Scientist: The target is a Methanolobus sulfur transfer protein involved in thiamine biosynthesis: MTITLDIELINSDLSNKKLTVPVDTTYENVLDILGINQETVLLLKDKKAVPIDGIAVPGNLTIMCIASQG

The starting design is a 94-residue minibinder: SPRVQEFIRYFEAVKRNIQALLKEIAELMSPSQARILAKQIRRALNYRDERFTEMVANTKVSLAEQEAKLEQFVNEAQELLDSGKQILADYLNQ

Predicted complex (target, then binder):
């Protein structure tokens, strides 16, 4: 079973993305799939910080980039 | 170098402002949200602090490259502070 994330990237050259991942995928796993170093971002859902090791919830996810992603 | 010392002072000032922000987060947000946001901010700051410290001690790059990288880390730390302030402001406007 899978879930869908609608990913908004802020302060990045990367475009917004729609990502489909297995259920029980963590936000850490999502960042790994996207090639994003978790130490370079703030991660929000509905304008609230989410635990990076938490299980991802379907819907919008905002990634605020503090450094350019290479 | 006078510019390197200037960037050291700037970076320390930004770190103090981030610590003040973390205190406000702890005081003004719900305990669960404060812990989550603070953990993300500390992780991002520690990443920058480590790289800044390493670059200050780096003897293998030119002074110009050292100064440019230190300035970059100062600017990134300021951006982290500004982003954290915005997240708190949005929370308080809920």
């Amino acid at each position: 079973m899978t879930i869908t994330l609608d990913i908004e990237l802020i302060n990045s050259d990367l475009s917004n993305k729609k990502l489909t991942v297995p259920v029980d995928t963590t936000y850490e796993n999502v960042l790994d799939i996207l090639g994003i170093n978790q130490e370079t971002v703030l991660l929000l859902k509905d304008k609230k910080a989410v635990p990076i090791d938490g299980i991802a919830v379907p819907g919008n996810l905002t990634i605020m980039c503090i450094a350019s992603q290479g | 170098s006078p510019r390197v010392q200037e960037f050291i002072r700037y970076f320390e000032a930004v770190k103090r402002n981030i610590q003040a922000l973390l205190k406000e987060i702890a005081e003004l947000m719900s305990p669960s949200q404060a812990r989550i946001l603070a953990k993300q901010i500390r992780r991002a700051l520690n990443y920058r602090d480590e790289r800044f410290t390493e670059m200050v001690a780096n003897t293998k790059v030119s002074l110009a490259e050292q100064e440019a990288k230190l300035e970059q880390f100062v600017n990134e730390a300021q951006e982290l502070l500004d982003s954290g302030k915005q997240i708190l402001a949005d929370y308080l406007n809920q």

Where do they meet?

Colleague: Binder helices 2 and 3 cover the target's hydrophobic strand residues L42, L43, L44 and M64, along with loops around E39, A49 and I66. All structures and binding effects here are computed, not measured, and may be mistaken.

Scientist: Binder L80, in helix 3, rests on target L42 and I66. True or false: relative to the start, L80V would favor binding.

Colleague: False; it is predicted to disfavor binding. Valine keeps I66 but loses L42, probably because it is too short to span both.

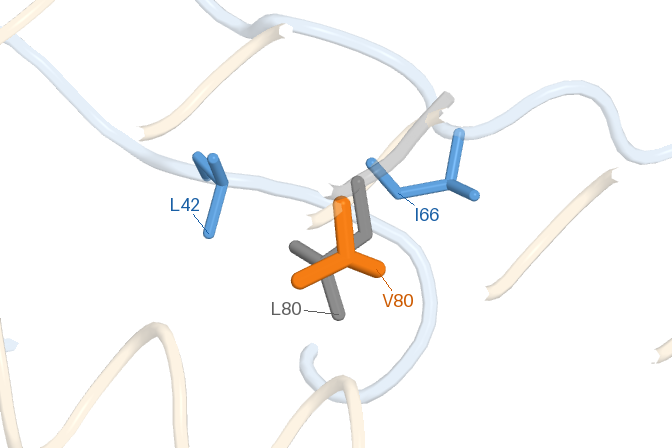
L80V, with the old side chain gray, the new one orange, and target L42 and I66 blue. In every panel, a dashed line is a polar contact in that particular model; the text counts only contacts that most of the models share.

Scientist: Binder R48, in helix 2, hydrogen-bonds to the target's E39 backbone and contacts I66. How does R48L/L80V affect affinity?

Colleague: Predicted affinity decreases. L48 only grazes target A67, and V80 again misses L42, though binder E76 and E79 gain contacts. L80V already hurts alone, so the role of R48L is unclear.

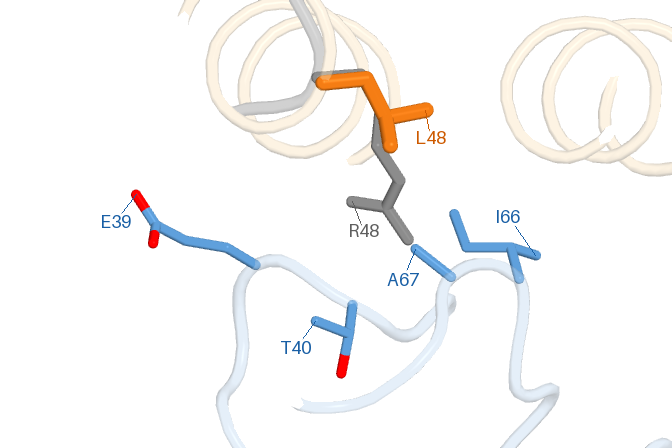
R48L beside target E39, T40, I66 and A67.

Scientist: Binder S83, in helix 3, brushes target L42, M64 and I66. Is S83E an upgrade or a downgrade?

Colleague: A predicted downgrade. Glutamate lies against M64 and I66, and binder E79 gains contacts, but placing a charge on that hydrophobic patch may cost more.

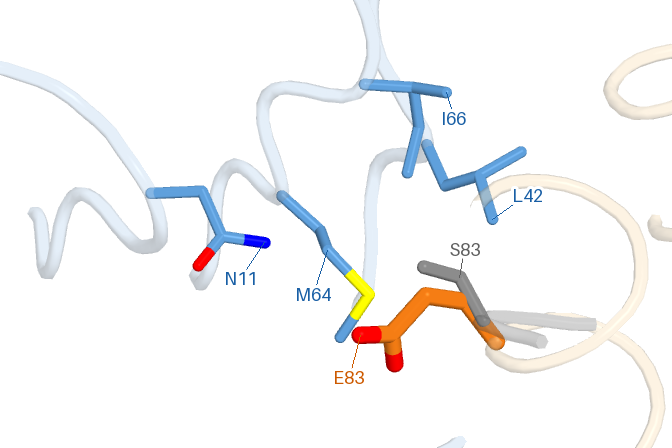
S83E among target N11, L42, M64 and I66.

Scientist: Binder Q5 and E6, in helix 1, have no lasting target contact. Does binding rise after Q5G/E6Q?

Colleague: No, predicted binding stays flat. The replacements don't engage the target either.

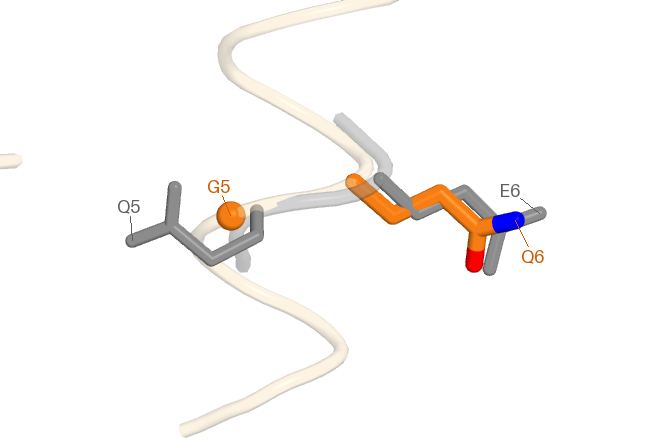
Q5G/E6Q, with no target residue near enough to draw.

Scientist: Binder Q40, in helix 2, contacts target L42, L43 and I52 and hydrogen-bonds to the L43 and V50 backbone. Binder I87, in helix 3, covers target L42, L44 and M64. True or false: Q40M/I87L would outperform the running best.

Colleague: False, it is expected to underperform badly, with no reliable bound arrangement. Methionine cannot reproduce glutamine's hydrogen bonds, a plausible cause, but I87L may contribute.

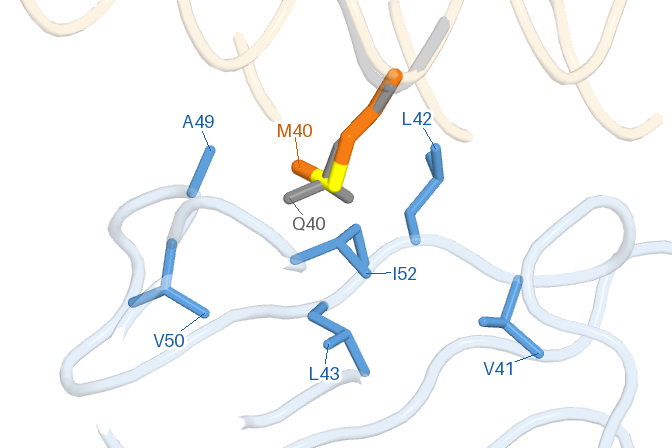
Q40M among target V41, L42, L43, A49, V50 and I52.

Scientist: Binder A44, in helix 2, skims target E39. Would A44Y favor binding?

Colleague: No, it is predicted to disfavor binding strongly. The complex becomes too uncertain to read contacts; perhaps the ring has no room.

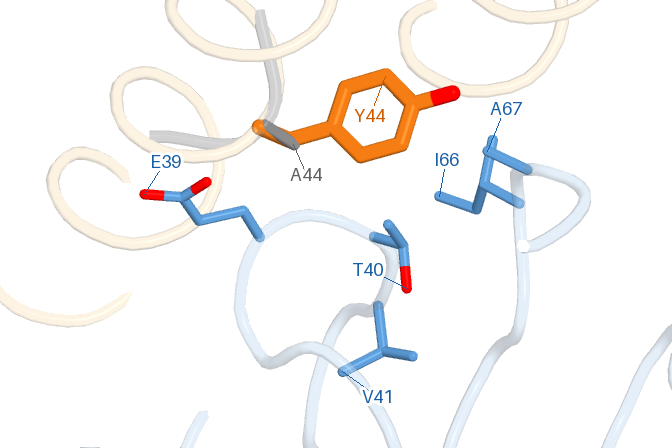
A44Y beside target E39, T40, V41, I66 and A67.

Scientist: In helix 2, binder I41 grazes target L42, while R43 hydrogen-bonds to target Q38 and leans on Q38 and E39. What does I41V/R43I do to affinity?

Colleague: Computed affinity decreases. V41 still grazes L42, I43 keeps only E39, and binder Q40 loses packing against target L43 and I52. The missing Q38 bond may matter, though neither change is isolated.

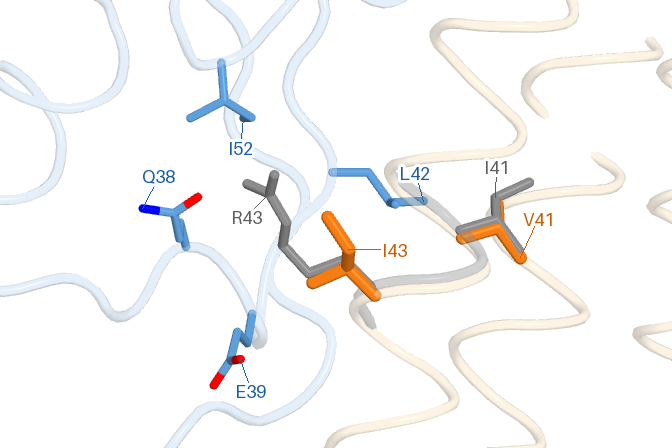
I41V/R43I near target Q38, E39, L42 and I52.

Scientist: Binder E76, in helix 3, touches target A67, and L80 spans target L42 and I66. Upgrade or downgrade for E76W/L80I?

Colleague: A large predicted downgrade, without a dependable binding geometry. Tryptophan's bulk or isoleucine's branching near the backbone could be responsible.

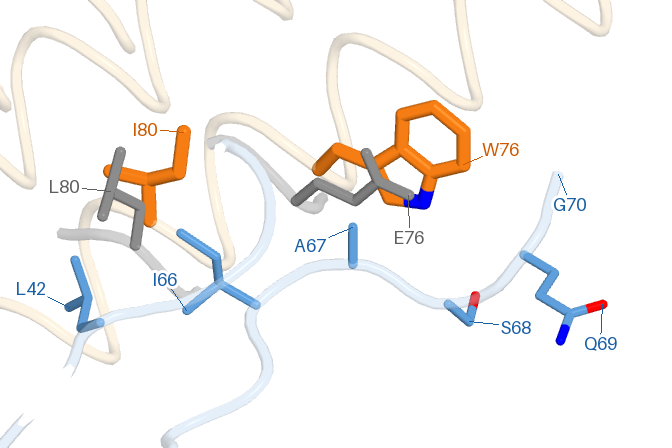
E76W/L80I with target L42, I66, A67, S68, Q69 and G70.

Scientist: Binder Q40 bonds to the target backbone at L43 and V50. Does binding rise after Q40V alone?

Colleague: No, predicted binding falls sharply, and the binder cannot be placed with confidence. Valine, like methionine, lacks the amide, suggesting that those hydrogen bonds anchor the interface.

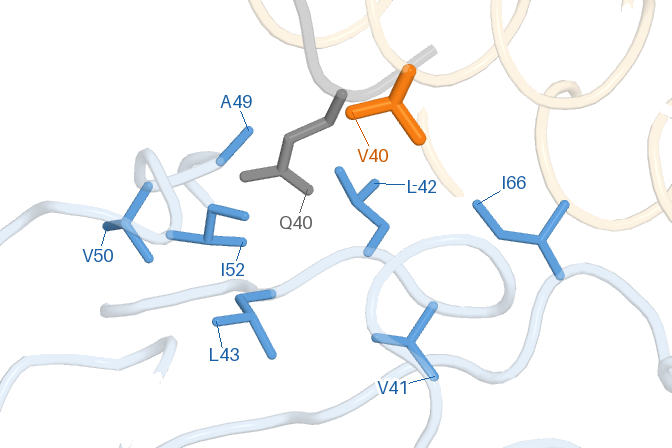
Q40V among target V41, L42, L43, A49, V50, I52 and I66.

Scientist: Binder E79, in helix 3, hardly reaches target I66. True or false: the E79L variant would outperform the running best.

Colleague: True, by a wide predicted margin. Leucine settles against target N11 and I66, probably extending the hydrophobic contact beside binder L80. This variant becomes the running best.

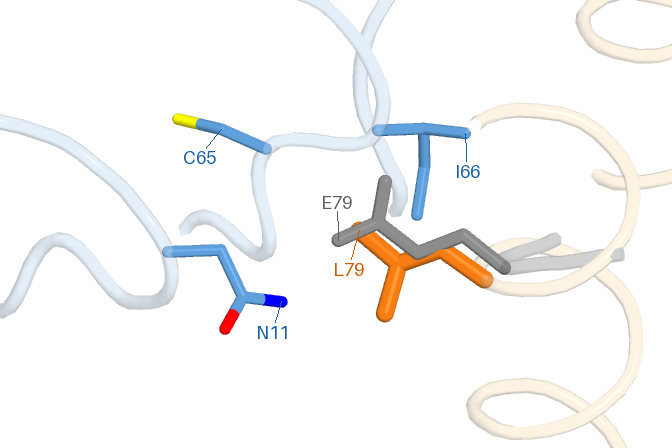
E79L beside target N11, C65 and I66.

Scientist: Binder L37, in helix 2, meets target A49, and D90, in helix 3, meets target K47. Would adding L37V/D90F favor binding?

Colleague: No, it is expected to disfavor binding greatly. Both contacts persist and F90 adds target L44, but binder Q33 and Q40 lose packing on target K48 and L43, respectively. Removing a negative charge near K47 or shortening residue 37 might be the cause.

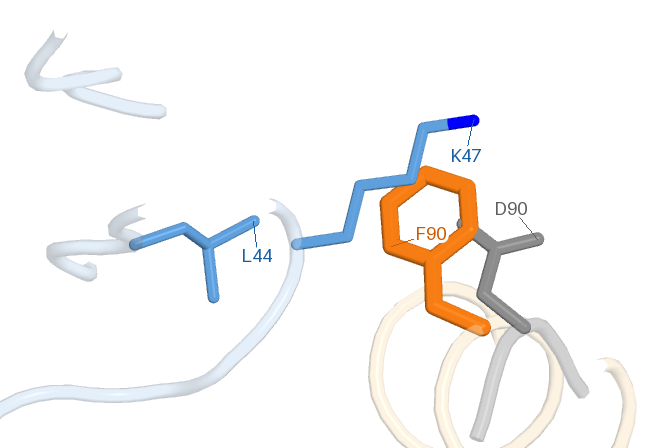
D90F with target L44 and K47.

Scientist: Binder E76 sits against target A67. Evaluate the effect of E76A on affinity.

Colleague: Modelled affinity decreases. Alanine merely brushes target I66 and seems too small to maintain contact with this loop.

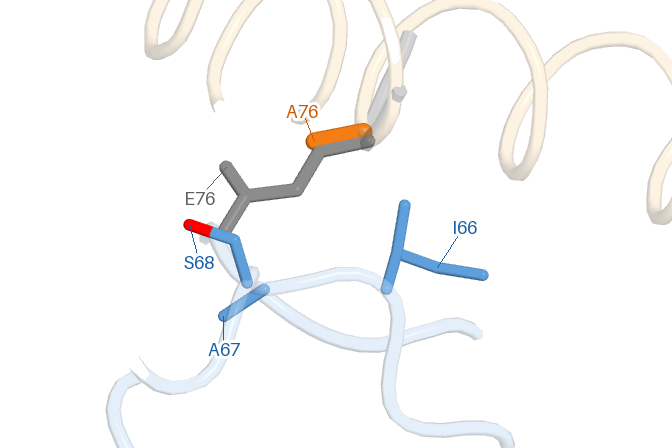
E76A near target I66, A67 and S68.

Scientist: Binder S83 now lightly touches target N11, L42, M64 and I66. Is S83Y an upgrade or a downgrade?

Colleague: A predicted upgrade. Tyrosine covers L42, M64 and I66 and hydrogen-bonds to the target's C65 backbone, though binder L79 loses N11. A ring likely suits this nonpolar patch better than small serine or charged glutamate. The running best is now E79L/S83Y.

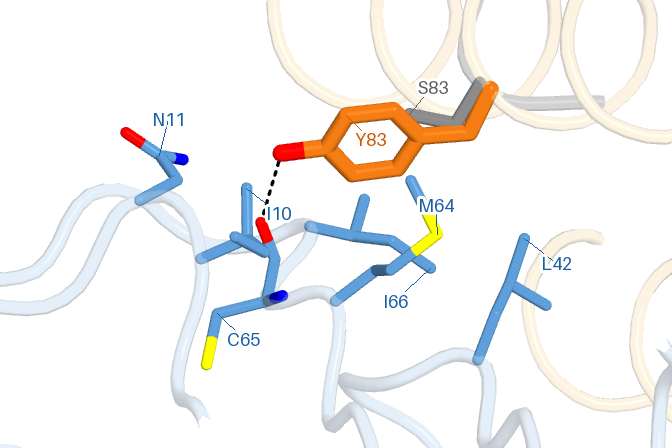
S83Y among target I10, N11, L42, M64, C65 and I66.

Scientist: Binder R43 hydrogen-bonds to target Q38 and contacts E39. Does binding rise after R43Q?

Colleague: No, it stays flat in the prediction. Glutamine touches both and bonds to Q38's side chain and backbone, so hydrogen bonding may matter more than charge. R43 stays.

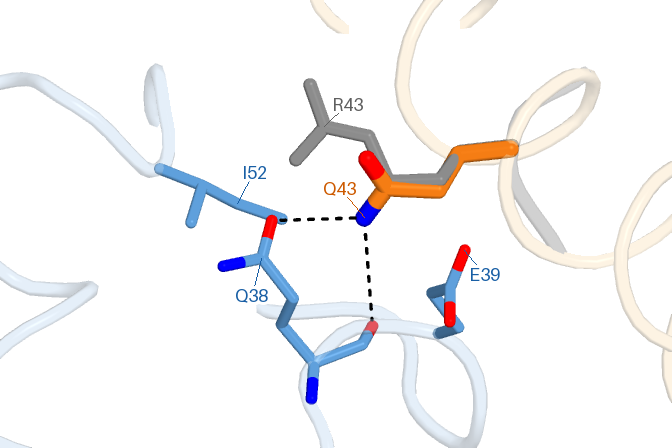
R43Q beside target Q38, E39 and I52.

Scientist: Binder R48 reaches the target's E39 backbone and I66. True or false: R48K would outperform the running best.

Colleague: False, the two are predicted to tie. Lysine only skims target A67, and binder Y83 loses its contact with target L42 and its bond to C65, so these interactions appear dispensable. R48 stays.

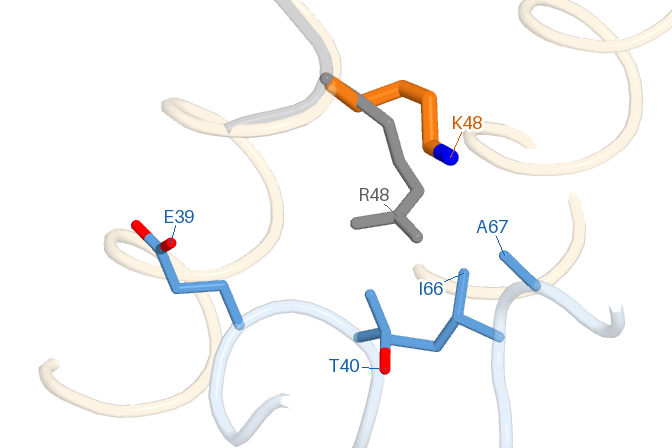
R48K near target E39, T40, I66 and A67.

Scientist: Binder L80 still bridges target L42 and I66. Would L80H favor binding?

Colleague: No, computed binding is far weaker. Histidine keeps only I66, and binder Q40 also loses L42 as neighboring contacts rearrange. As with valine, leaving L42 uncovered is a likely cost, perhaps compounded by polarity.

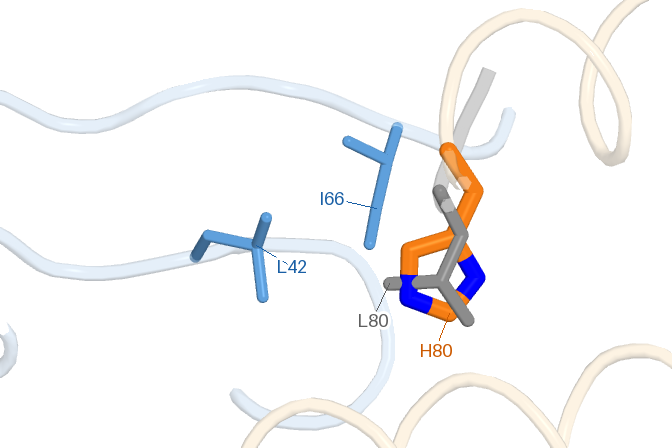
L80H with target L42 and I66.

Scientist: Binder E76 now lies against target I66 and A67. How does E76D affect affinity?

Colleague: There is no discernible effect on predicted affinity. Aspartate keeps both contacts, so the shorter acid apparently suffices. E76 stays.

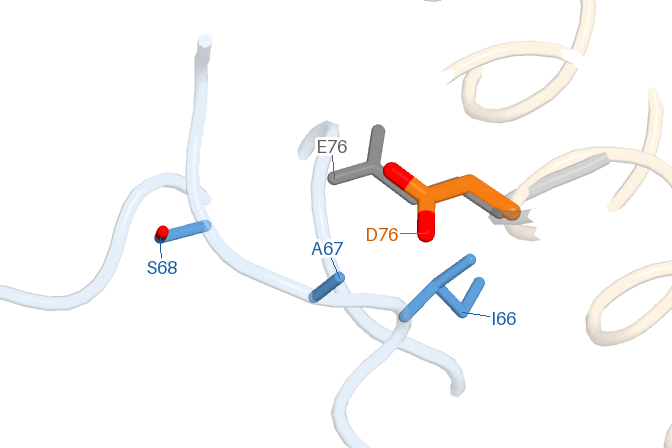
E76D beside target I66, A67 and S68.

Scientist: In helix 2, binder A44 grazes target E39 and I66, while E50 has no persistent target contact. Is A44V/E50R an upgrade or a downgrade?

Colleague: An upgrade in the predictions, and both changes are kept. V44 nestles against I66, R50 stays off the target, and binder R48 loses its E39 bond. Valine may fill a gap too small for tyrosine, but no variant separates its effect from that of E50R.

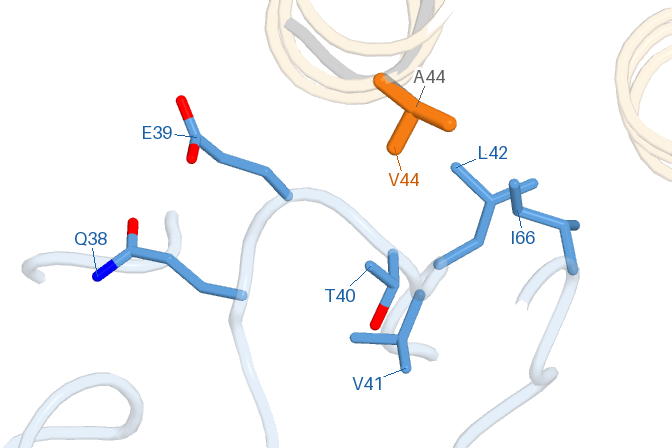
A44V among target Q38, E39, T40, V41, L42 and I66.

Scientist: Which design ranks best overall?

Colleague: The A44V/E50R/E79L/S83Y variant, which has a confidently modelled interface and is predicted to bind far better than the start: SPRVQEFIRYFEAVKRNIQALLKEIAELMSPSQARILAKQIRRVLNYRDRRFTEMVANTKVSLAEQEAKLEQFVNEAQLLLDYGKQILADYLNQ

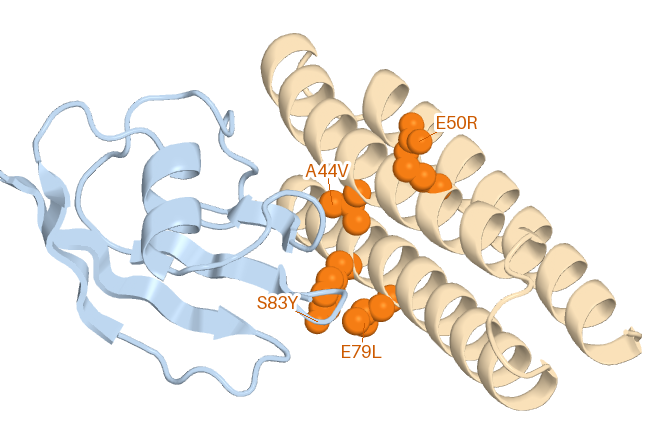
The whole final complex, with the target pale blue, the binder pale orange, and side chains that differ from the start as orange spheres.

Scientist: What does this target want from a binder?

Colleague: The predictions favor hydrophobic coverage of target L42, M64 and I66, using leucines at binder positions 79 and 80 and tyrosine at 83. Valine at 44 may help, though it appears only alongside R50. Binder I36, L37, Y47 and I87 supply the surrounding packing.

They also favor polar partners around that patch: glutamine at binder position 40 for the target backbone, arginine or glutamine at 43 for target Q38, and glutamate or aspartate at 76. Position 48 accepts arginine or lysine.

In the binder, they argue against valine at 40, tyrosine at 44, alanine at 76, valine or histidine at 80, and glutamate at 83. L37V/D90F cautions that an extra hydrophobic contact does not guarantee better predicted binding.